The target is a PTS EIIB type-3 domain-containing protein from Lacticaseibacillus. Its site comprises β-strands, an adjacent helix and the loop that follows, and is engaged by a 113-residue nanobody. All structures and binding effects are computed rather than measured.

Target sequence: MVQKLILLVCSAGMSTSLLVSRMTDAASDAGVDAQVVAIGSADVNAELATVTPAVIMVAPQVSYLATQLRAKLDVPVAVMDTHDYATLAGPRLLQSALDAIQRASAHA

Starting nanobody: DVQLQASGGGSVQAGGSLRLSCVASQNISNFVYIGWYRQVPGSQRERVALIYGGKPKIAGSVEGRFTISRDNAKNSIYLQMNNLKPEDSAVYYCRALYNRIYWGQGTQVTVSS

This is the structural model for those sequences.
């Protein structure tokens, strides 16, 4: 089981390496077995044909994708909080991702 | 960041074999996946074979002819291509998903009738 793949979907041309690093560090500090990966919005459909994430976290700049993804996927989809995204708040965004995973499990 | 170095392309006659190699600059056991895509000019890159969750996934068009394997100690994957056909002619790319998408440089495979 590829457990807790957290897939971040960001707008094209944005660097998200620091956010991924901060969320990864937060997961390590909390003992959470999660892998954080960021891709651009143009790549999302192709990657979903290959991988099954535990949660998709969509940047606020491409929030329209959340509606589209929810309509065709059973994977939980959340839009990252605008302030947390702008400040690269790794621990808060990690917790948001984990909360979304937990809510989906409770309804399964 | 991750560098991927592909090698092993070349020219062969139909029915022949080639083995592609891809060396990563870091530990591939941490990747979500690593594998091979190919592209014919004018077409989109298509998935050929991956190691995902430790298990091979092979495209139906090459199943039974191509095999993917890995050597974690060498941070390498291999694509063994047997019974090659002219339609297998393409540029083959190593690709990985880790913290983001990484592509290697392509290696040309040419299969003559």
């Amino acid at each position: 089981m590829v457990q807790k793949l957290i897939l971040l979907v960001c707008s094209a041309g944005m660097s998200t390496s620091l956010l991924v690093s901060r969320m990864t560090d937060a997961a390590s500090d909390a003992g959470v077995d999660a892998q954080v990966v960021a891709i651009g919005s143009a790549d999302v459909n192709a990657e979903l044909a290959t991988v099954t994430p535990a949660v998709i976290m969509v940047a606020p700049q491409v929030s329209y994708l959340a509606t589209q993804l929810r309509a065709k996927l059973d994977v939980p989809v959340a839009v990252m909080d605008t302030h947390d995204y702008a400040t690269l708040a790794g621990p808060r965004l990690l917790q948001s991702a984990l909360d979304a995973i937990q809510r989906a499990s409770a309804h399964a | 960041d991750v560098q991927l170095q592909a090698s092993g392309g070349g020219s062969v006659q139909a029915g022949g074999s080639l083995r592609l190699s891809c060396v990563a600059s870091q530990n591939i056991s941490n990747f979500v996946y690593i594998g091979w895509y190919r592209q014919v000019p004018g077409s989109q890159r298509e998935r050929v074979a991956l190691i995902y969750g430790g298990k091979p996934k092979i495209a139906g068009s090459v199943e039974g002819r191509f095999t993917i394997s890995r050597d974690n100690a060498k941070n390498s994957i291999y694509l063994q291509m047997n019974n090659l056909k002219p339609e297998d002619s393409a540029v083959y790319y190593c690709r990985a998903l880790y913290n983001r998408i990484y592509w290697g440089q392509g290696t040309q495979v040419t299969v003559s009738s």

Numbering is sequential along each chain, not by an antibody scheme. At the strands, binder N30 and N99 use their backbones to hydrogen-bond to target Q35 and A38, respectively. Binder V32 rests against target L5 and Q35, and binder L97 against target V37. At the helix, target E47 receives a salt bridge from binder R95 and a hydrogen bond from binder Y33, while binder I101 covers target I39, D43 and E47. Binder R47, L50, Y52 and K57 meet the target stretch from T50 to T52. Each mutant is made from and compared with the reference, the best design so far.

Y98N, in CDR3, is predicted to bind far worse. The tyrosine only grazes target Q35, V36 and V37, yet the mutant has no reliable bound pose. Such light contacts do not explain the loss; the ring may instead support the loop's shape.

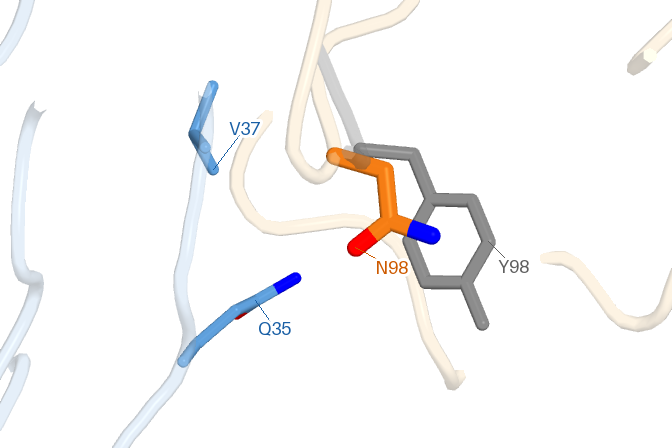
Y98N overlaid on the reference pose, with the old side chain gray, the new one orange and target Q35 and V37 blue. Each close-up shows one of several predicted models, with close polar atoms joined by dashes; the text follows the consensus of the predictions, so the two can differ.

L97V, also in CDR3, is computed to be strongly unfavorable. Leucine packs against target V37, and with valine the complex becomes uncertain. The shorter side chain may fail to reach this nonpolar surface.

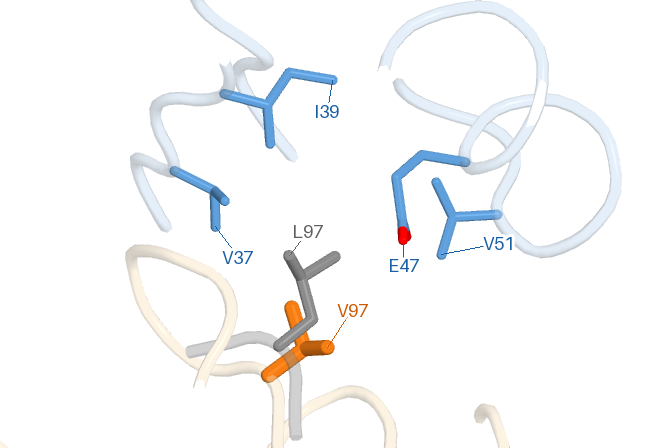
L97V on the reference pose, with target V37, I39, E47 and V51.

R100S is predicted to bind better and becomes the reference. Arginine and serine both make only marginal contact with target V37 and A38, so no new interaction accounts for the gain. A small polar residue may simply fit this part of CDR3 more easily.

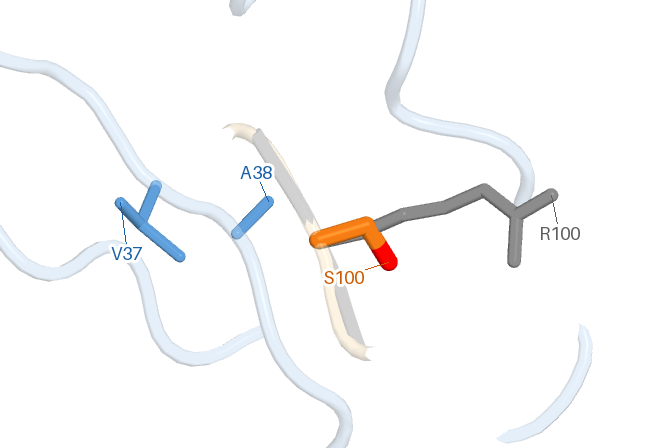
R100S beside target V37 and A38.

Y33E, in CDR1, is computed to be about neutral and is not kept. Tyrosine's hydrogen bond to target E47 and packing against E47, T50 and V51 give way to a hydrogen bond with target T50 and a like-charge approach to E47. Neighboring contacts also shift, perhaps in compensation: binder R47, for example, moves its hydrogen bond from target T50 to the A46 backbone.

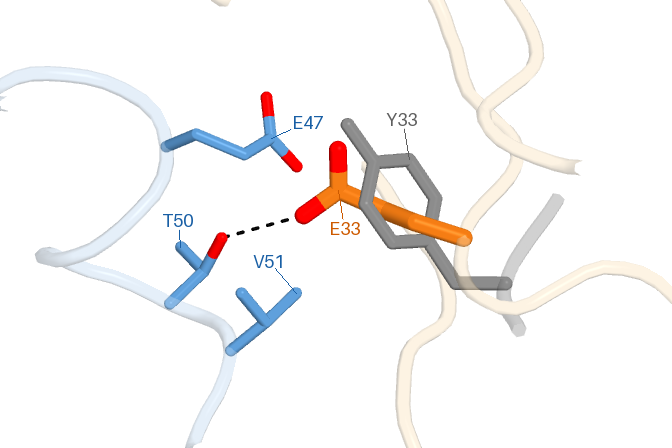
Y33E with target E47, T50 and V51.

The CDR1 mutant F31W is predicted to bind much worse. Either ring only brushes target Q35, which leaves the result unexplained by contacts. The larger indole may disturb the loop itself.

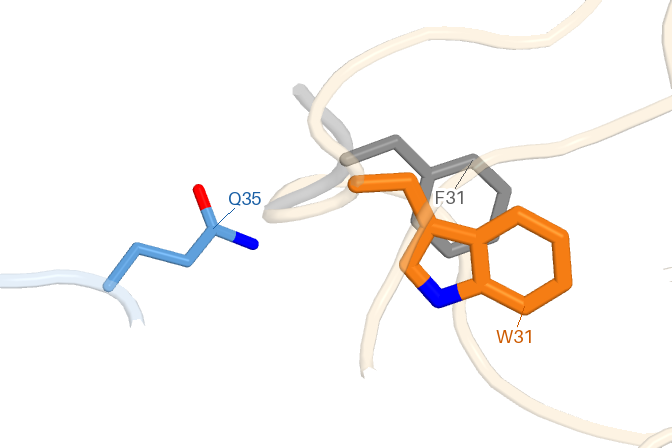
F31W next to target Q35.

S100L is computed to be highly unfavorable. Serine lies lightly against target V37 and A38, whereas the leucine mutant cannot be placed with confidence. Since serine also outperforms arginine, this position seems to prefer a small side chain.

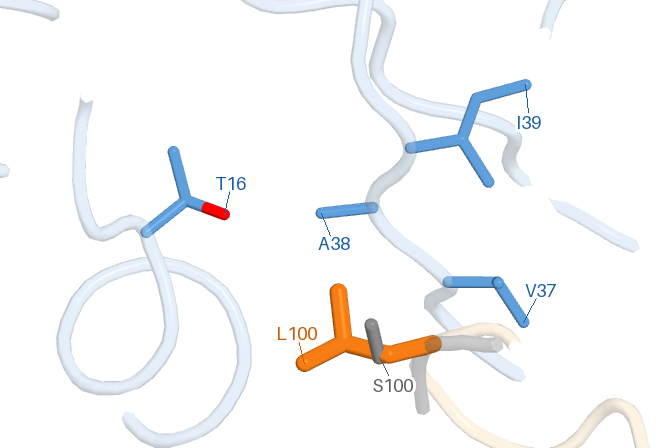
S100L on the reference pose, near target T16, V37, A38 and I39.

With Y52K, in CDR2, predicted binding is essentially unchanged, and the reference stands. Tyrosine leans on target V51 and hydrogen-bonds to the T52 backbone, while lysine bonds to the target T50 backbone instead. One polar contact may substitute for the other.

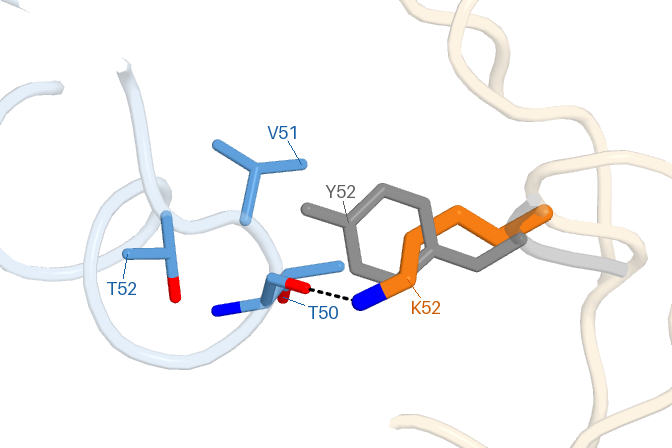
Y52K with target T50, V51 and T52.

Y33R is predicted to bind far worse. It removes the tyrosine that contacts target E47, T50 and V51, and no dependable pose remains. Arginine might be expected to pair with target E47, yet glutamate is the tolerated replacement, so charge alone is a poor guide here.

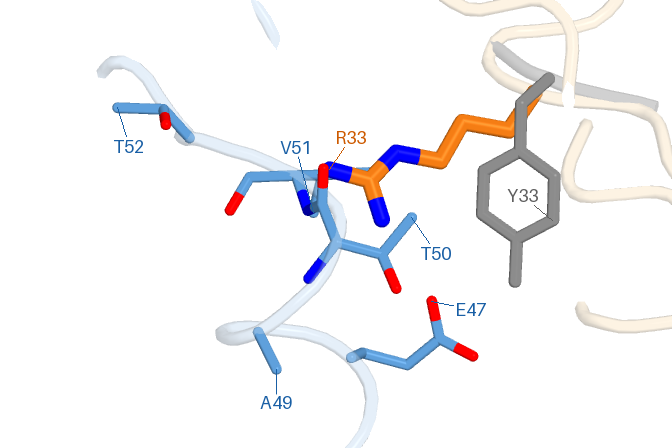
Y33R on the reference pose, near target E47, T50 and V51.

R95K, in CDR3, is computed to be favorable and joins R100S in the reference. Lysine keeps the salt bridge to target E47, while binder Y52 loses its hydrogen bond to the target T52 backbone. The contacts do not explain the gain, although the smaller charged group may be easier to accommodate.

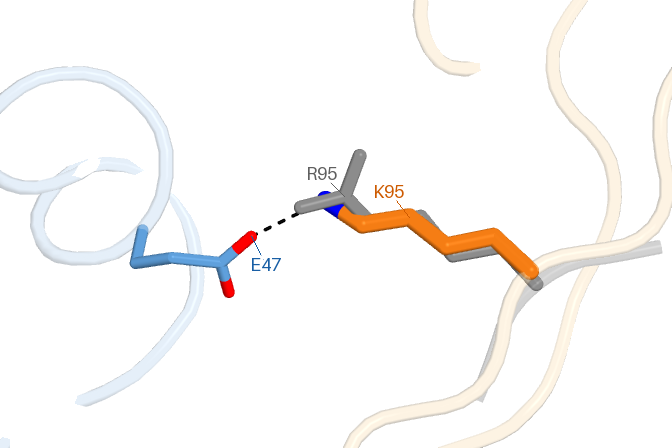
R95K with target E47.

Y33E, now alongside binder K95, is again predicted to bind about equally well and is set aside. Glutamate gives up tyrosine's hydrogen bond and packing and places a negative charge near target E47. Possibly offsetting this, binder L50 settles against target T50, and binder Y52 regains its bond to the target T52 backbone.

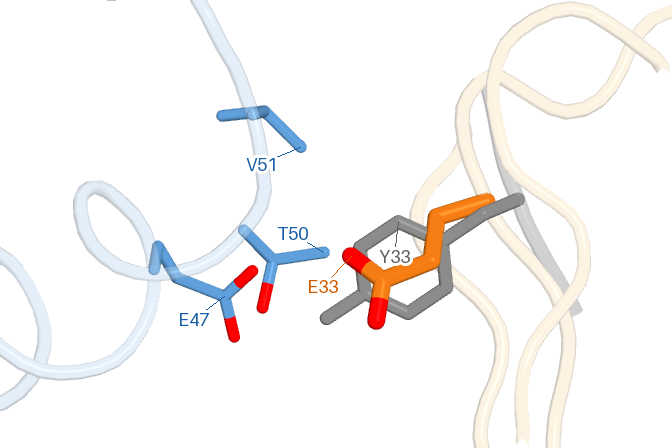
Y33E beside target E47, T50 and V51.

The CDR3 mutation N99W is computed to be very unfavorable. The main-chain hydrogen bond to target A38 survives, which suggests that the cost lies in fitting a bulky side chain beside the strand.

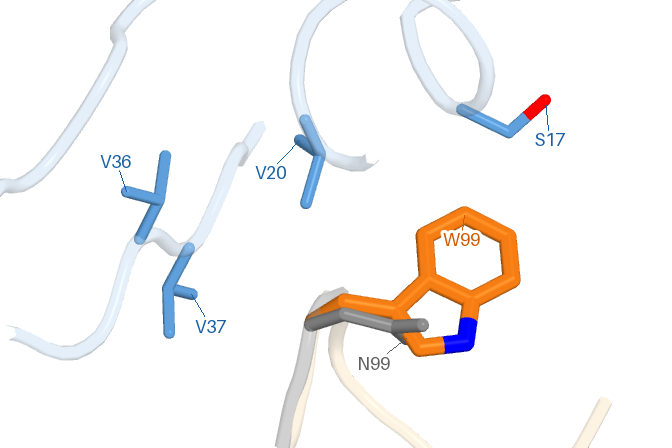
N99W with target S17, V20, V36 and V37.

N99P is predicted to bind worse. The backbone bond to target A38 persists, binder Y98 gains packing against target Q35 and V37, and binder Y52 recovers its bond to target T52. These additions do not account for a decline, which may reflect proline's restricted backbone.

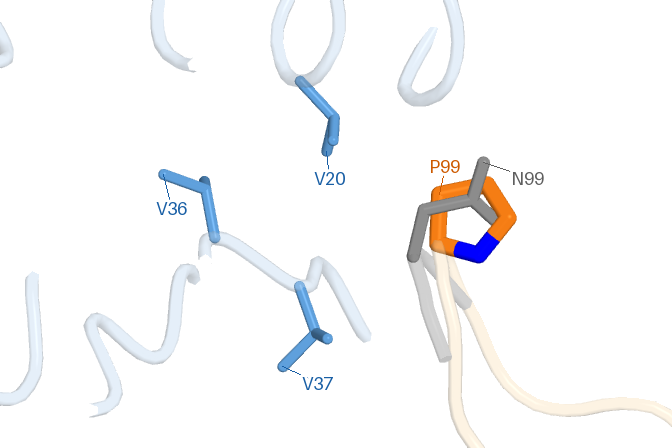
N99P with target V20, V36 and V37.

For Y52F, predicted binding is far worse. Phenylalanine keeps the ring that meets target V51, but the mutant lacks a well-defined pose. Given that lysine was tolerated earlier, a polar tip may matter, even though the tyrosine's bond to target T52 is absent in this reference.

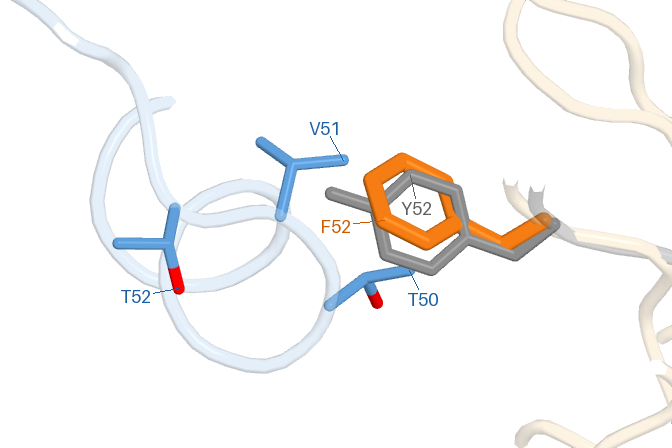
Y52F on the reference pose, with target T50, V51 and T52.

G53S/L97I/I101L is computed to be strongly unfavorable. In the reference, binder G53 has no steady target contact, while L97 meets target V37 and binder I101 meets target I39, D43 and E47. The mutant gives no reliable complex. Altered side-chain branching may spoil the fit, but no single mutation can be blamed.

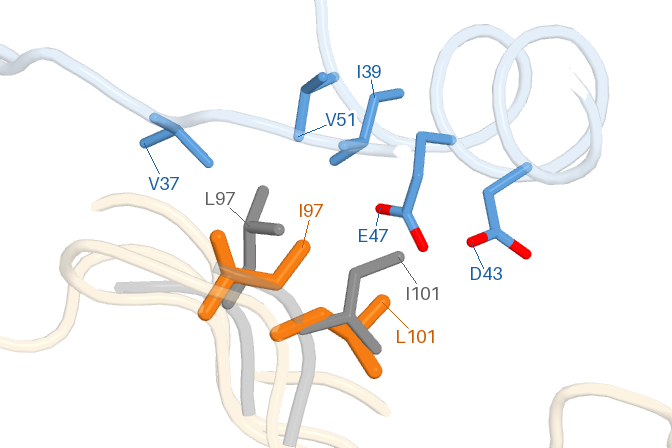
L97I and I101L on the reference pose, with target V37, I39, D43, E47 and V51.

V32Q/Y98H/N99F is predicted to bind far worse. In the reference, binder V32 rests against target L5 and Q35, binder Y98 skims the target strand from Q35 to V37, and binder N99 bonds to the target A38 backbone. The mutant's placement is uncertain. The result echoes Y98N and N99W, but the three contributions cannot be separated.

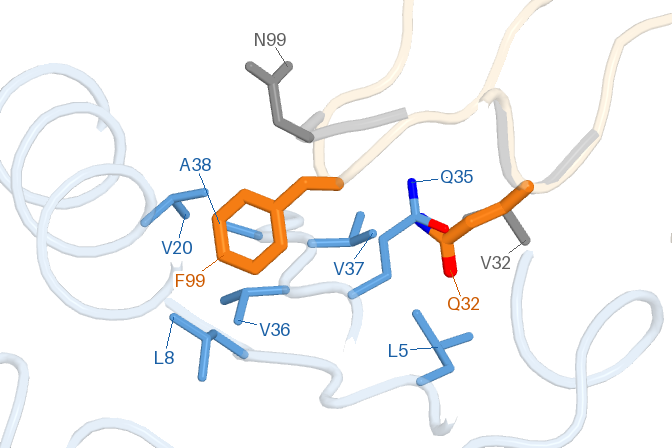
V32Q and N99F on the reference pose, with target L5, V20, Q35, V37 and A38.

L97N is predicted to bind much worse. A polar amide replaces the leucine against target V37, and the binding mode becomes uncertain. Together with L97V, this suggests that both reach and nonpolar character matter.

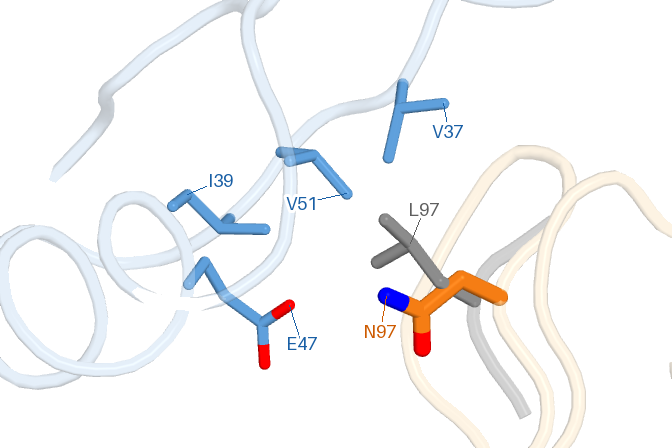
L97N on the reference pose, with target V37, I39, E47 and V51.

Y33E/L50I/N99T is computed to be favorable, and all three mutations enter the reference. Threonine keeps the backbone bond to target A38 and adds packing against target V20, while isoleucine sits against target T50, which leucine only grazed. Glutamate again trades tyrosine's contacts for a like-charge approach to target E47. Binder Y52 regains its bond to the target T52 backbone, and binder L97 reaches target V51. Because Y33E alone is neutral, the added nonpolar packing is a plausible source of the gain, though no one mutation can be credited.

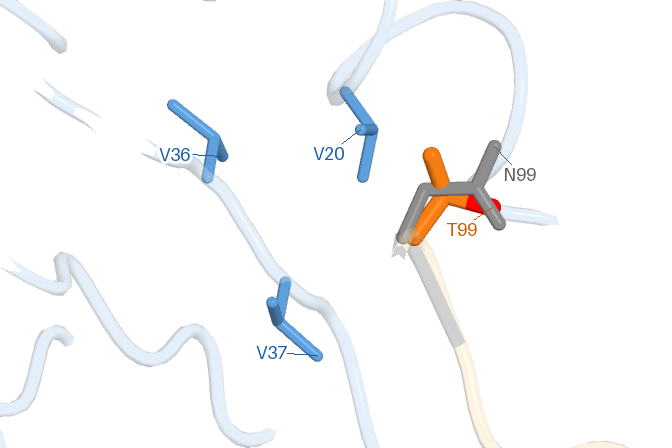
N99T with target V20, V36 and V37.

V32F/Y52Q/T99F is predicted to bind far worse. It replaces the valine against target L5 and Q35, the tyrosine along target T50 to T52 and the threonine at target V20 and A38, and no dependable pose results. Two new rings may crowd the strands, although the individual effects are unresolved.

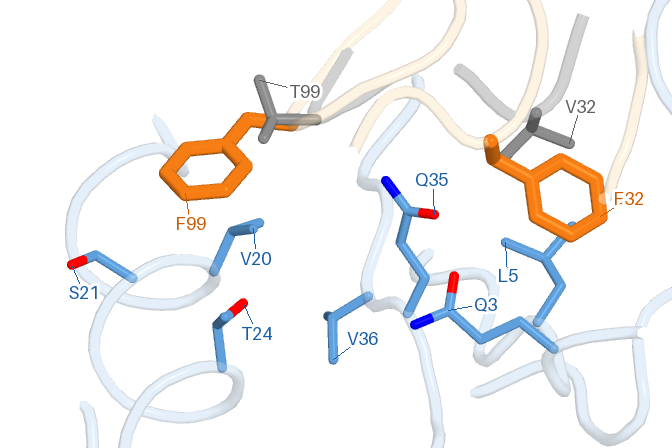
V32F and T99F with target L5, V20, Q35 and V36.

The best design overall is Y33E/L50I/R95K/N99T/R100S. It is predicted to bind far better than the starting nanobody, and its interface is modelled with confidence.

Final nanobody: DVQLQASGGGSVQAGGSLRLSCVASQNISNFVEIGWYRQVPGSQRERVAIIYGGKPKIAGSVEGRFTISRDNAKNSIYLQMNNLKPEDSAVYYCKALYTSIYWGQGTQVTVSS

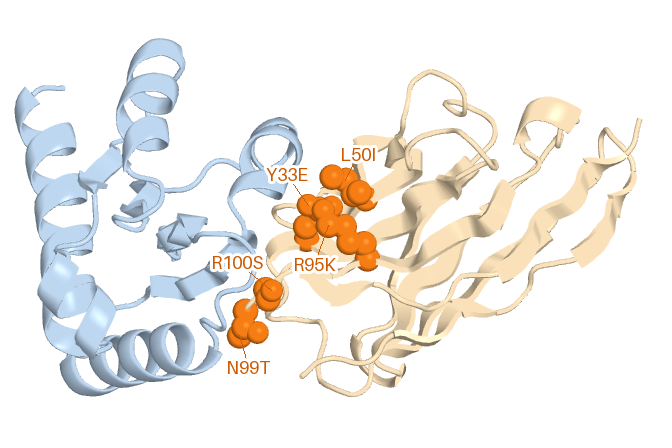
The final complex, with the target pale blue, the binder pale orange and the side chains that differ from the start as orange spheres.

The predictions favor a binder that hydrogen-bonds through its backbone to target Q35 and A38 and covers the nearby surface with aliphatic side chains: binder V32 at target L5, binder L97 at target V37 and V51, and binder I101 at target I39. Small residues suit binder positions 99 and 100, where threonine reaches target V20 and serine, in the final model, bonds to the target A38 backbone. Target E47 pairs with a positive charge at binder position 95, preferably lysine. The target stretch from T50 to T52 is met by binder R47, I50 and a polar-tipped residue at position 52, while binder position 33 accepts tyrosine or glutamate. On the binder, the predictions disfavor added bulk at 31, 99 or 100, proline at 99, a shorter or polar residue at 97, arginine at 33, phenylalanine at 52 and asparagine in place of Y98.